Target, cell division protein ZapA from Alphaproteobacteria: MPEVDIIINNREHKIACSEGEENRVKELANLLNEEVSNIANTIGQIGDVKLMVLAAITILDKNQDILDEAVKNIDDSTKKLEKIFNIIDKQ

Starting design, a minibinder of 93 residues: SYIIRRMVRAARSFLRRAREAVRQGDDRAYLAAAQDLVSDLERTLRDAPPDDVELTETLLTIAQAAAKLKTSDKDALRKFFNFFDAFLKKIGN

Predicted structure:
């Protein structure tokens, strides 16, 4: 099982991953580290575990916001298309 | 119209690929199918005559939103696939 080296909050970690997923894990680790750094810059170095927990919650919340916005856009656009189709039908 | 036929072809290709990706739980294949649909619709919008612009822009907005979904987003995917099925039924005649 291959291992990748990642850096979170200036600490190196070795993470086991499936063969061929090394670059994917590094990409995800970079995104996680960005969020950890943002939180640390805002509230200070309160400890790696707390920073990682806050980063994980923030990322999950952002992902839910993206999903909610996507669903809203689909719903709004569907209503718009229903009006377009009604105009076509009346002609 | 020529523009509508392009949108129907793009939508059919997308539905086939996206449904298979969802069946497999393959988020990478789903995203690729959605991005191809977005690209096809962007190109179609560039060529669209005035009467077809609103329809094409609206489909593009839907495709862009769908590209943000994952294969695990079952309720949103169901709504999205039902929309495209209805679109193809309405326009494909």
């Amino acid at each position: 099982m291959p291992e990748v080296d990642i850096i979170i909050n200036n600490r190196e970690h070795k993470i086991a991953c499936s063969e061929g997923e090394e670059n994917r894990v590094k990409e995800l680790a970079n995104l996680l580290n960005e969020e950890v750094s943002n939180i640390a810059n805002t509230i200070g170095q309160i400890g790696d575990v707390k920073l990682m927990v806050l980063a994980a919650i923030t990322i999950l919340d952002k992902n839910q916001d993206i999903l909610d916005e996507a669903v809203k856009n689909i719903d709004d656009s569907t209503k718009k298309l229903e009006k377009i189709f009604n105009i076509i039908d009346k002609q | 119209s020529y523009i509508i036929r392009r949108m129907v072809r793009a939508a059919r290709s997308f539905l086939r690929r996206a449904r298979e990706a969802v069946r497999q739980g393959d988020d990478r294949a789903y995203l690729a199918a959605a991005q191809d649909l977005v690209s096809d619709l962007e190109r179609t919008l560039r060529d669209a005559p005035p009467d077809d612009v609103e329809l094409t822009e609206t489909l593009l907005t839907i495709a862009q939103a769908a590209a943000k979904l994952k294969t695990s987003d079952k309720d949103a995917l169901r709504k999205f696939f039902n929309f495209f099925d209805a679109f193809l039924k309405k326009i494909g005649n």

The site is a helical stretch of ZapA running from Ile66 to Asp89, which the binder covers with helices 3 and 4 and the loop between them. It is largely nonpolar, with the target's Ile66, Leu67 and Ala70 at one end, Ile74 and Leu81 around the middle, and Ile84 and Phe85 toward the other end. Polar target residues such as Ser77, Thr78 and Lys80 lie among them. In the starting design, binder Lys90 forms a salt bridge with target Asp89. Away from this stretch, binder Arg28 pairs with target Glu21 while sitting near the like charge of target Arg24.

All structures and binding effects here are computed predictions, not measurements. Each mutant is made from, and compared with, the best design so far, called the template.

The first mutation, Q24R, is in binder helix 1, where Gln24 has no lasting contact with ZapA. If it is introduced, binding is predicted to stay about the same. Arg24 finds no steady partner either, so the added positive charge probably lies too far from the target to matter. The starting design remains the template.

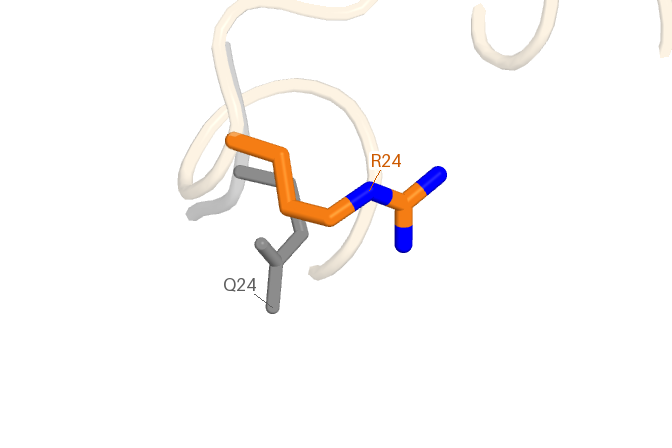
Q24R has no target residue near enough to draw; in the close-ups, the old side chain is gray, the new one orange and any target residues blue. Each close-up shows one of several predicted models, with close polar atoms joined by dashes; the description keeps to bonds found in a majority of the models.

D73V changes the binder loop between helices 3 and 4, where Asp73 rests against target Leu67. The mutant's predicted affinity is lower than the template's. No reliable bound arrangement emerges, so the contacts of Val73 are unknown. Valine might seem a natural neighbor for leucine, but aspartate often stabilizes turns and the starts of helices, and the loop may need it to keep its shape.

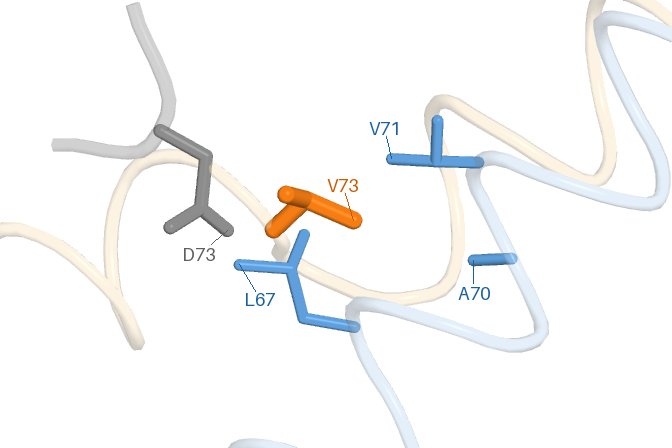
D73V laid onto the earlier design's pose, with target Leu67, Ala70 and Val71.

Ala65, in binder helix 3, touches target Ala70 and Ile74, and A65M replaces its methyl group with a long, flexible side chain. With this mutation, modeled binding gets worse. The mutant cannot be placed on ZapA with confidence. A plausible reason is that the helices approach too closely here to leave room for methionine.

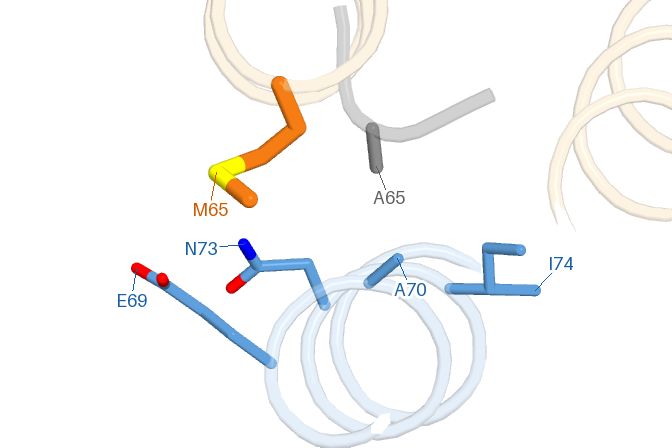
A65M with target Glu69, Ala70, Asn73 and Ile74.

K90I removes the charge from Lys90 in binder helix 4, a residue that lies against target Phe85 and pairs with Asp89. Owing to this mutation, the complex is predicted to weaken, and its geometry becomes uncertain. Isoleucine could in principle supply nonpolar contact with the aromatic ring, but it cannot form a salt bridge, which suggests that the charged tip of the lysine matters.

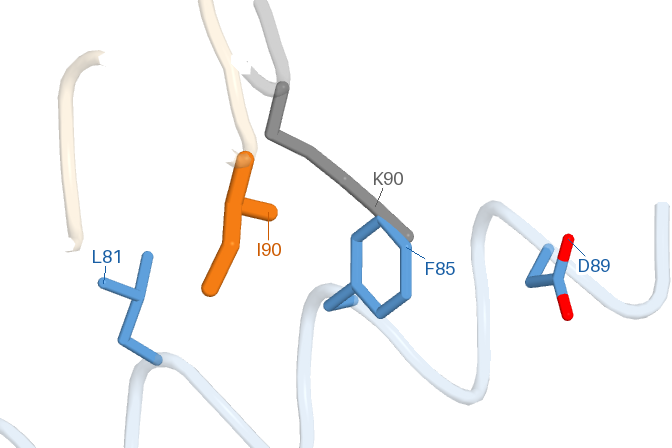
K90I with target Leu81, Phe85 and Asp89.

A65G takes away the methyl group with which binder Ala65 meets target Ala70 and Ile74. If glycine is put here, binding is expected to weaken. There is no trustworthy pose to inspect, but glycine both removes packing surface and makes a helix less stable, and either could be responsible. Taken with A65M, this points to a position that wants a small side chain.

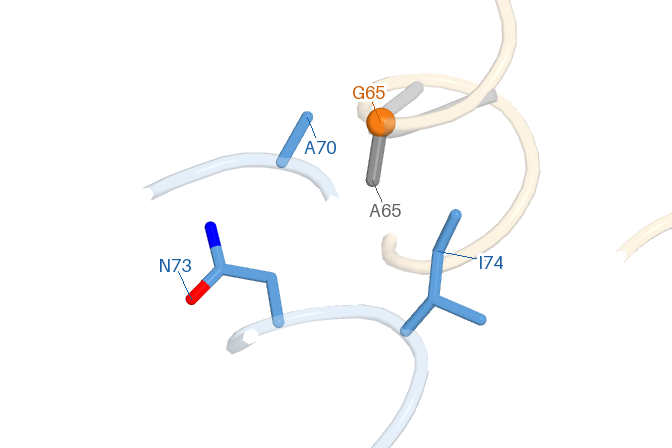
A65G with target Ala70, Asn73 and Ile74.

Near the end of binder helix 4, Ile91 contacts target Phe85, and I91M swaps it for a longer, unbranched residue. Predicted affinity is higher than that of the template. Met91 keeps the contact with Phe85 and also reaches target Ile88, so its length and flexibility probably let it cover more of this nonpolar patch.

Other contacts shift too and may contribute. Binder Ile62 picks up target Ile74, and binder Lys79 forms a salt bridge with target Asp75. Meanwhile, binder Thr58 loses target Lys80 and Leu81, and binder Leu59 also parts from Leu81. The I91M mutant becomes the template.

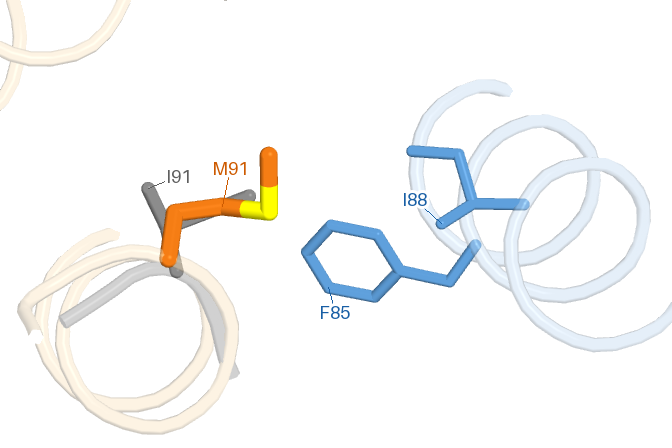
I91M with target Phe85 and Ile88.

I62V trims one carbon from Ile62 in binder helix 3, which in this template touches target Ile74 and Ser77. Here, computed binding gets better. Val62 stays against Ile74 and no longer touches Ser77. The contacts alone do not explain the gain, although a shorter side chain may fit more easily between the helices while keeping its nonpolar partner. The mutation is carried forward, making the template I62V/I91M.

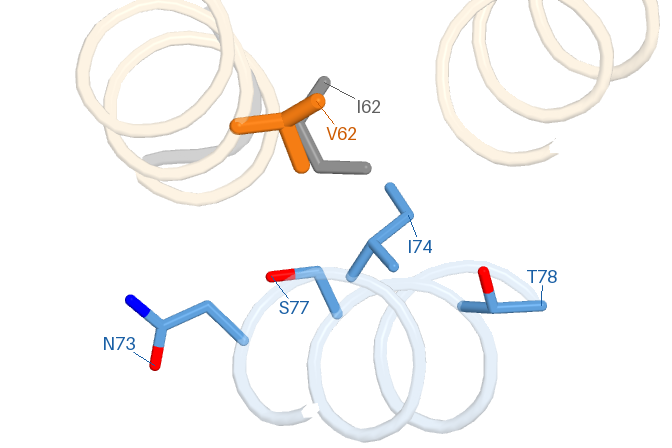
I62V with target Asn73, Ile74, Ser77 and Thr78.

Lys79, in binder helix 4, lies along target Val71 and Ile74 and forms a salt bridge with Asp75. K79R exchanges it for another positively charged residue. After this change, the complex is predicted to be about as stable as before. Arg79 retains Val71 and the salt bridge but loses Ile74. Binder Phe80 also comes away from target Ala70 and Ile74, and binder Phe83 from Ile74. The preserved charge pair may matter more than these details of packing. The template keeps Lys79.

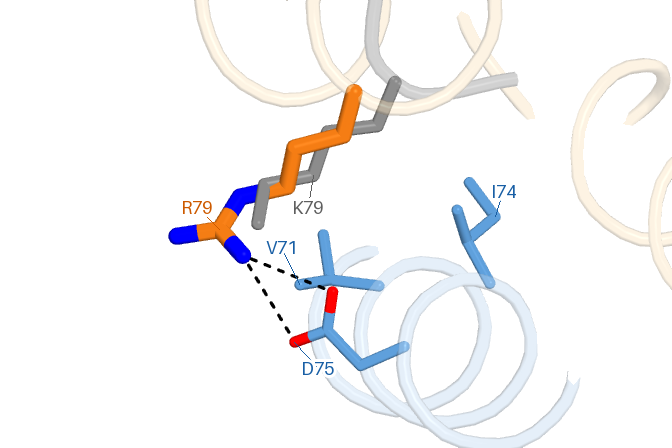
K79R with target Val71, Ile74 and Asp75.

F83Y adds a hydroxyl group to Phe83 of binder helix 4, whose ring sits in the middle of the site against target Ile74, Ser77, Thr78 and Leu81. If tyrosine is introduced, binding is predicted to weaken. Tyr83 touches the same residues, so a change of partners does not account for the result. One possibility is that the hydroxyl is partly buried and gives up contact with water without gaining a hydrogen bond in return.

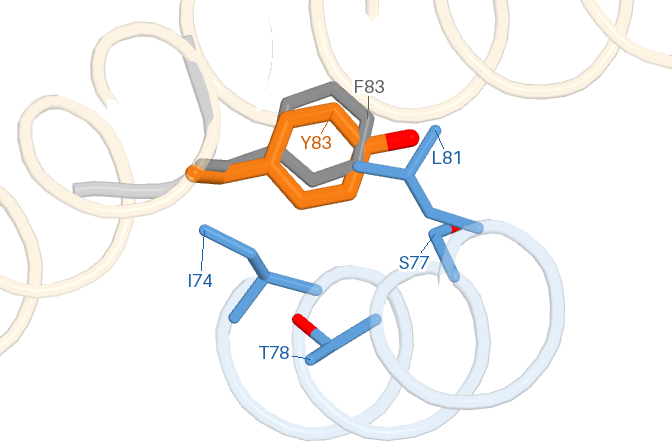
F83Y with target Ile74, Ser77, Thr78 and Leu81.

L55M alters Leu55 in binder helix 3, which in the current template leans on target Ile84. The mutant and the template have similar predicted affinity. Met55 makes the same contact, and as the two side chains are nonpolar and close in volume, they probably do the same job. Leu55 stays in the template.

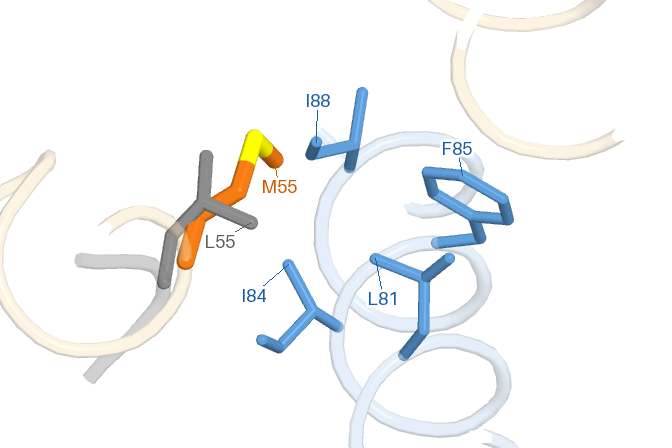
L55M with target Leu81, Ile84, Phe85 and Ile88.

K90D reverses the charge of binder Lys90, the partner of target Phe85 and Asp89. In this case, modeled binding gets much worse. Asp90 still touches Phe85, but the salt bridge is gone. Farther along the helix, binder Lys79 loses target Ile74, and binder Phe80 loses target Ala70 and Ile74. Both substitutions at position 90 remove the positive charge, and aspartate also puts a negative one near Asp89, so repulsion may add to the cost.

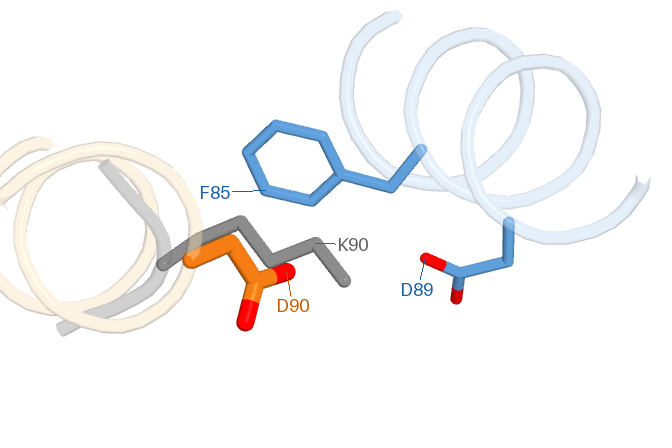
K90D with target Phe85 and Asp89.

L55H puts a polar ring where binder Leu55 meets target Ile84. As a result, the complex is predicted to weaken sharply, and the mutant has no dependable placement on the target. Since methionine is tolerated at this position, the likely trouble is the polarity or rigid shape of histidine, neither of which is well matched to an aliphatic surface.

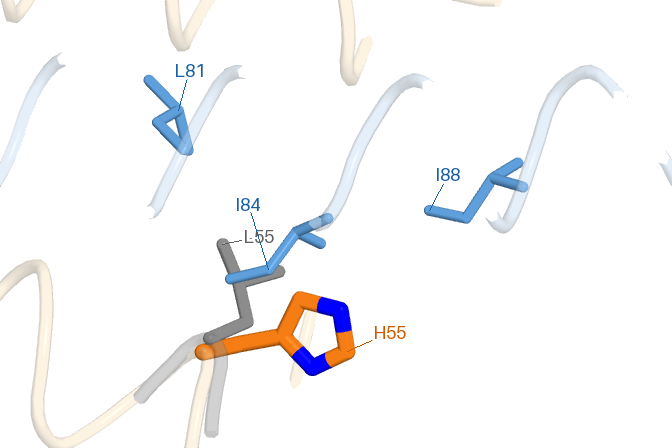
L55H with target Leu81, Ile84 and Ile88.

Thr58, in binder helix 3, touches only target Ser77 in the current template, and T58W replaces it with the largest side chain. If this mutation is made, binding is expected to become far weaker. Yet Trp58 forms a hydrogen bond to Ser77 and lies against target Ser77, Lys80, Leu81 and Ile84. These added contacts do not explain the loss. The bulky indole may act as a wedge, touching much of the target while keeping the helices from settling together.

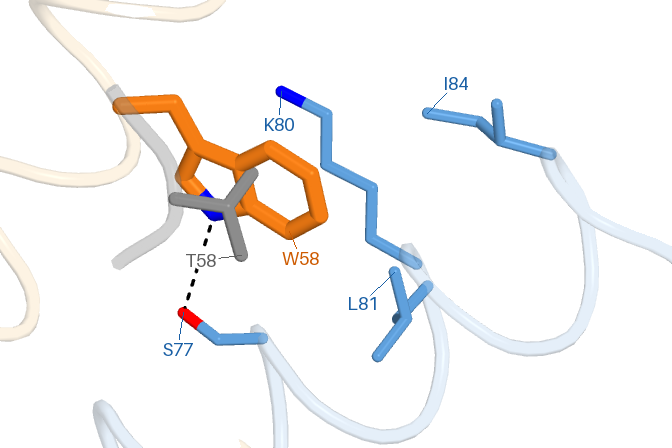
T58W with target Ser77, Lys80, Leu81 and Ile84.

F80V replaces the aromatic ring of Phe80 in binder helix 4, which contacts target Ala70 and Ile74, with a compact branched group. Against the template, predicted affinity is higher. Val80 touches only Ile74, and the packing around that target residue rearranges: binder Ala65 gains contact with it, while binder Lys79 and Phe83 lose theirs. Removing the ring may relieve crowding and let helix 3 sit closer. The template becomes I62V/F80V/I91M.

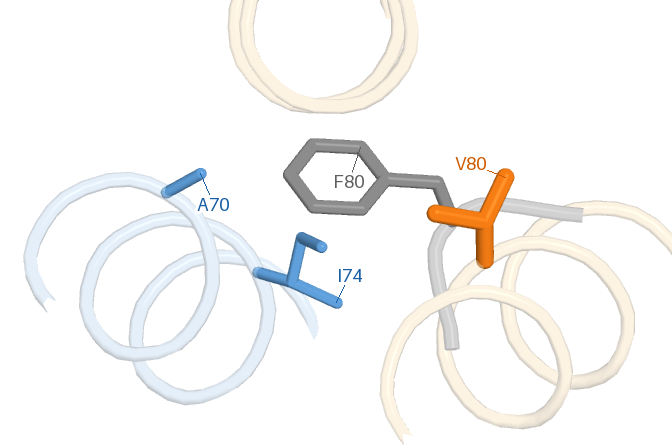
F80V with target Ala70 and Ile74.

S39R places a long, charged side chain in binder helix 2, where Ser39 makes no consistent contact with the target. For this mutant, computed binding stays about where it was. Arg39 does not engage ZapA in any steady way either, presumably because the position lies outside the binding face. The mutation is not carried forward.

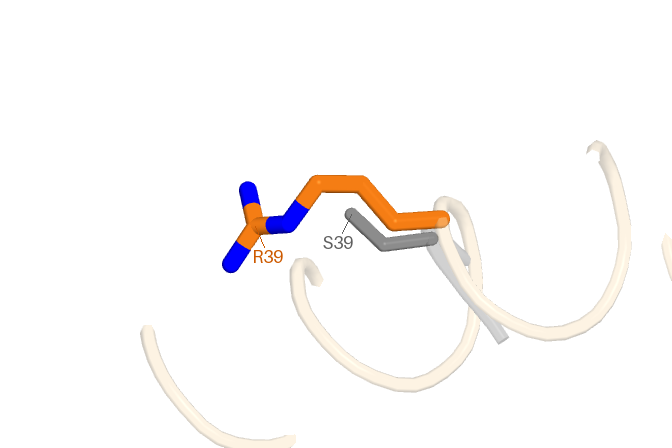
S39R, with no target residue close enough to be shown.

A65S adds a hydroxyl group to binder Ala65, which sits against target Ala70 and Ile74. With serine here, the complex is predicted to hold about as well as before. Ser65 keeps both contacts, and binder Lys79 now packs against target Asp75, its salt-bridge partner. Methionine and glycine were tested on an earlier template, but all three results fit the idea that this position needs roughly the size of alanine. The template retains Ala65.

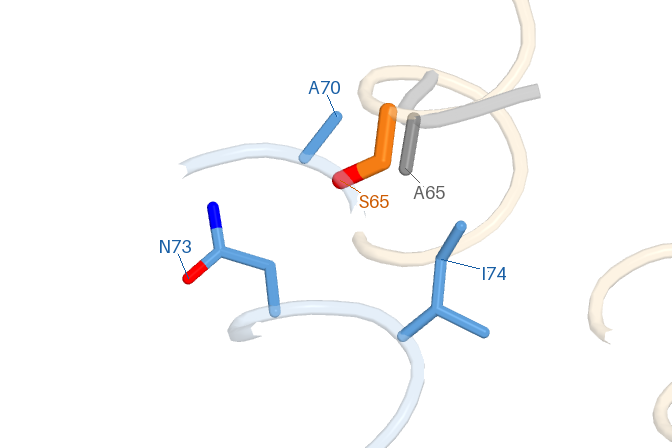
A65S with target Ala70, Asn73 and Ile74.

T58W is now made on the template that carries F80V, where binder Thr58 touches target Ser77 and Lys80. If tryptophan is introduced in this setting, binding is predicted to weaken, though the drop is less severe than before. Trp58 contacts target Lys80, Leu81 and Ile84, with no hydrogen bond to Ser77. Binder Lys79 gains packing with target Asp75, but binder Glu54 and Leu55 both lose target Ile84, and binder Met91 loses target Ile88. This again suggests that the ring is too large, here making its own contacts at the expense of its neighbors.

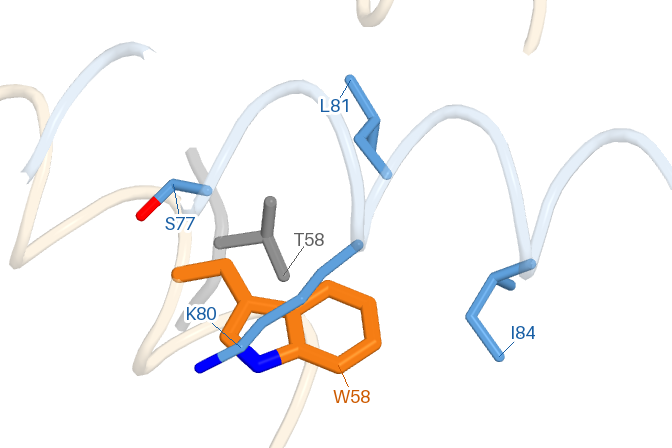
T58W alongside target Ser77, Lys80, Leu81 and Ile84.

S13R changes Ser13 in binder helix 1, a residue with no stable partner on ZapA. Predicted affinity is similar to the template's. Arg13 has no stable partner either, and as at binder positions 24 and 39, extra positive charge away from the interface seems to make little difference. The template is unchanged.

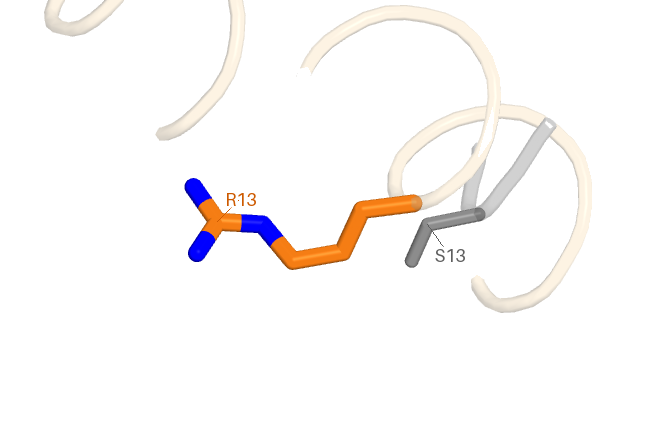
S13R, with no target residue within drawing range.

V80A further shortens the side chain at binder position 80, where valine touches target Ile74. When it comes to this mutation, modeled binding stays roughly level. Ala80 only grazes Ile74, while binder Lys79 adds packing against target Asp75. Because alanine does about as well as valine, the predicted benefit of F80V probably comes more from removing the ring than from any particular contact made by valine. Val80 is kept.

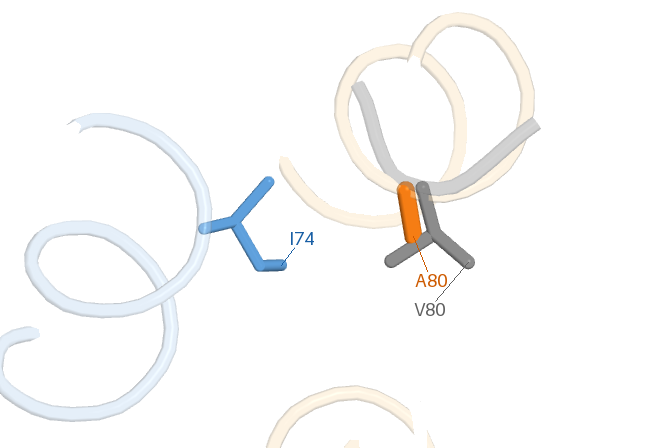
V80A with target Ile74.

The best design of the series is I62V/F80V/I91M. It is predicted to bind far better than the starting design, and its interface is modeled with confidence.

Final design: SYIIRRMVRAARSFLRRAREAVRQGDDRAYLAAAQDLVSDLERTLRDAPPDDVELTETLLTVAQAAAKLKTSDKDALRKVFNFFDAFLKKMGN

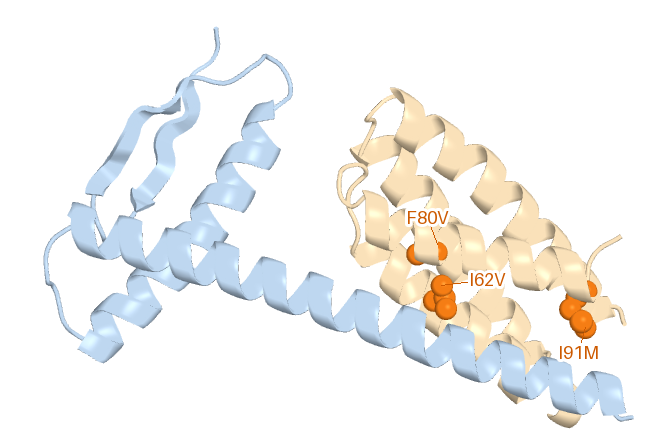
The whole final complex, with ZapA in pale blue, the binder in pale orange and the side chains changed by I62V/F80V/I91M as orange spheres.

Against ZapA, the predictions favor a binder that lays two helices along the target's nonpolar stripe and keeps its side chains compact around target Ala70 and Ile74. On the binder, that means valine at 62, alanine or serine at 65, and valine or alanine at 80. Larger nonpolar residues suit the rest of the stripe: binder Phe83 against target Ser77, Thr78 and Leu81, leucine or methionine at binder position 55 against target Ile84, and binder Met91 across target Phe85 and Ile88.

The favored designs also meet the target's acidic residues with positive charges, using lysine or arginine at binder position 79 for Asp75 and lysine at 90 for Asp89, and they keep binder Asp73 in the loop beside target Leu67. In the binder, the predictions argue against tryptophan in place of Thr58, methionine or glycine at 65, a bulky ring at 80, histidine at 55, tyrosine at 83, valine at 73, and removing or reversing the charge at 90. Arginines added away from the interface bring no predicted gain.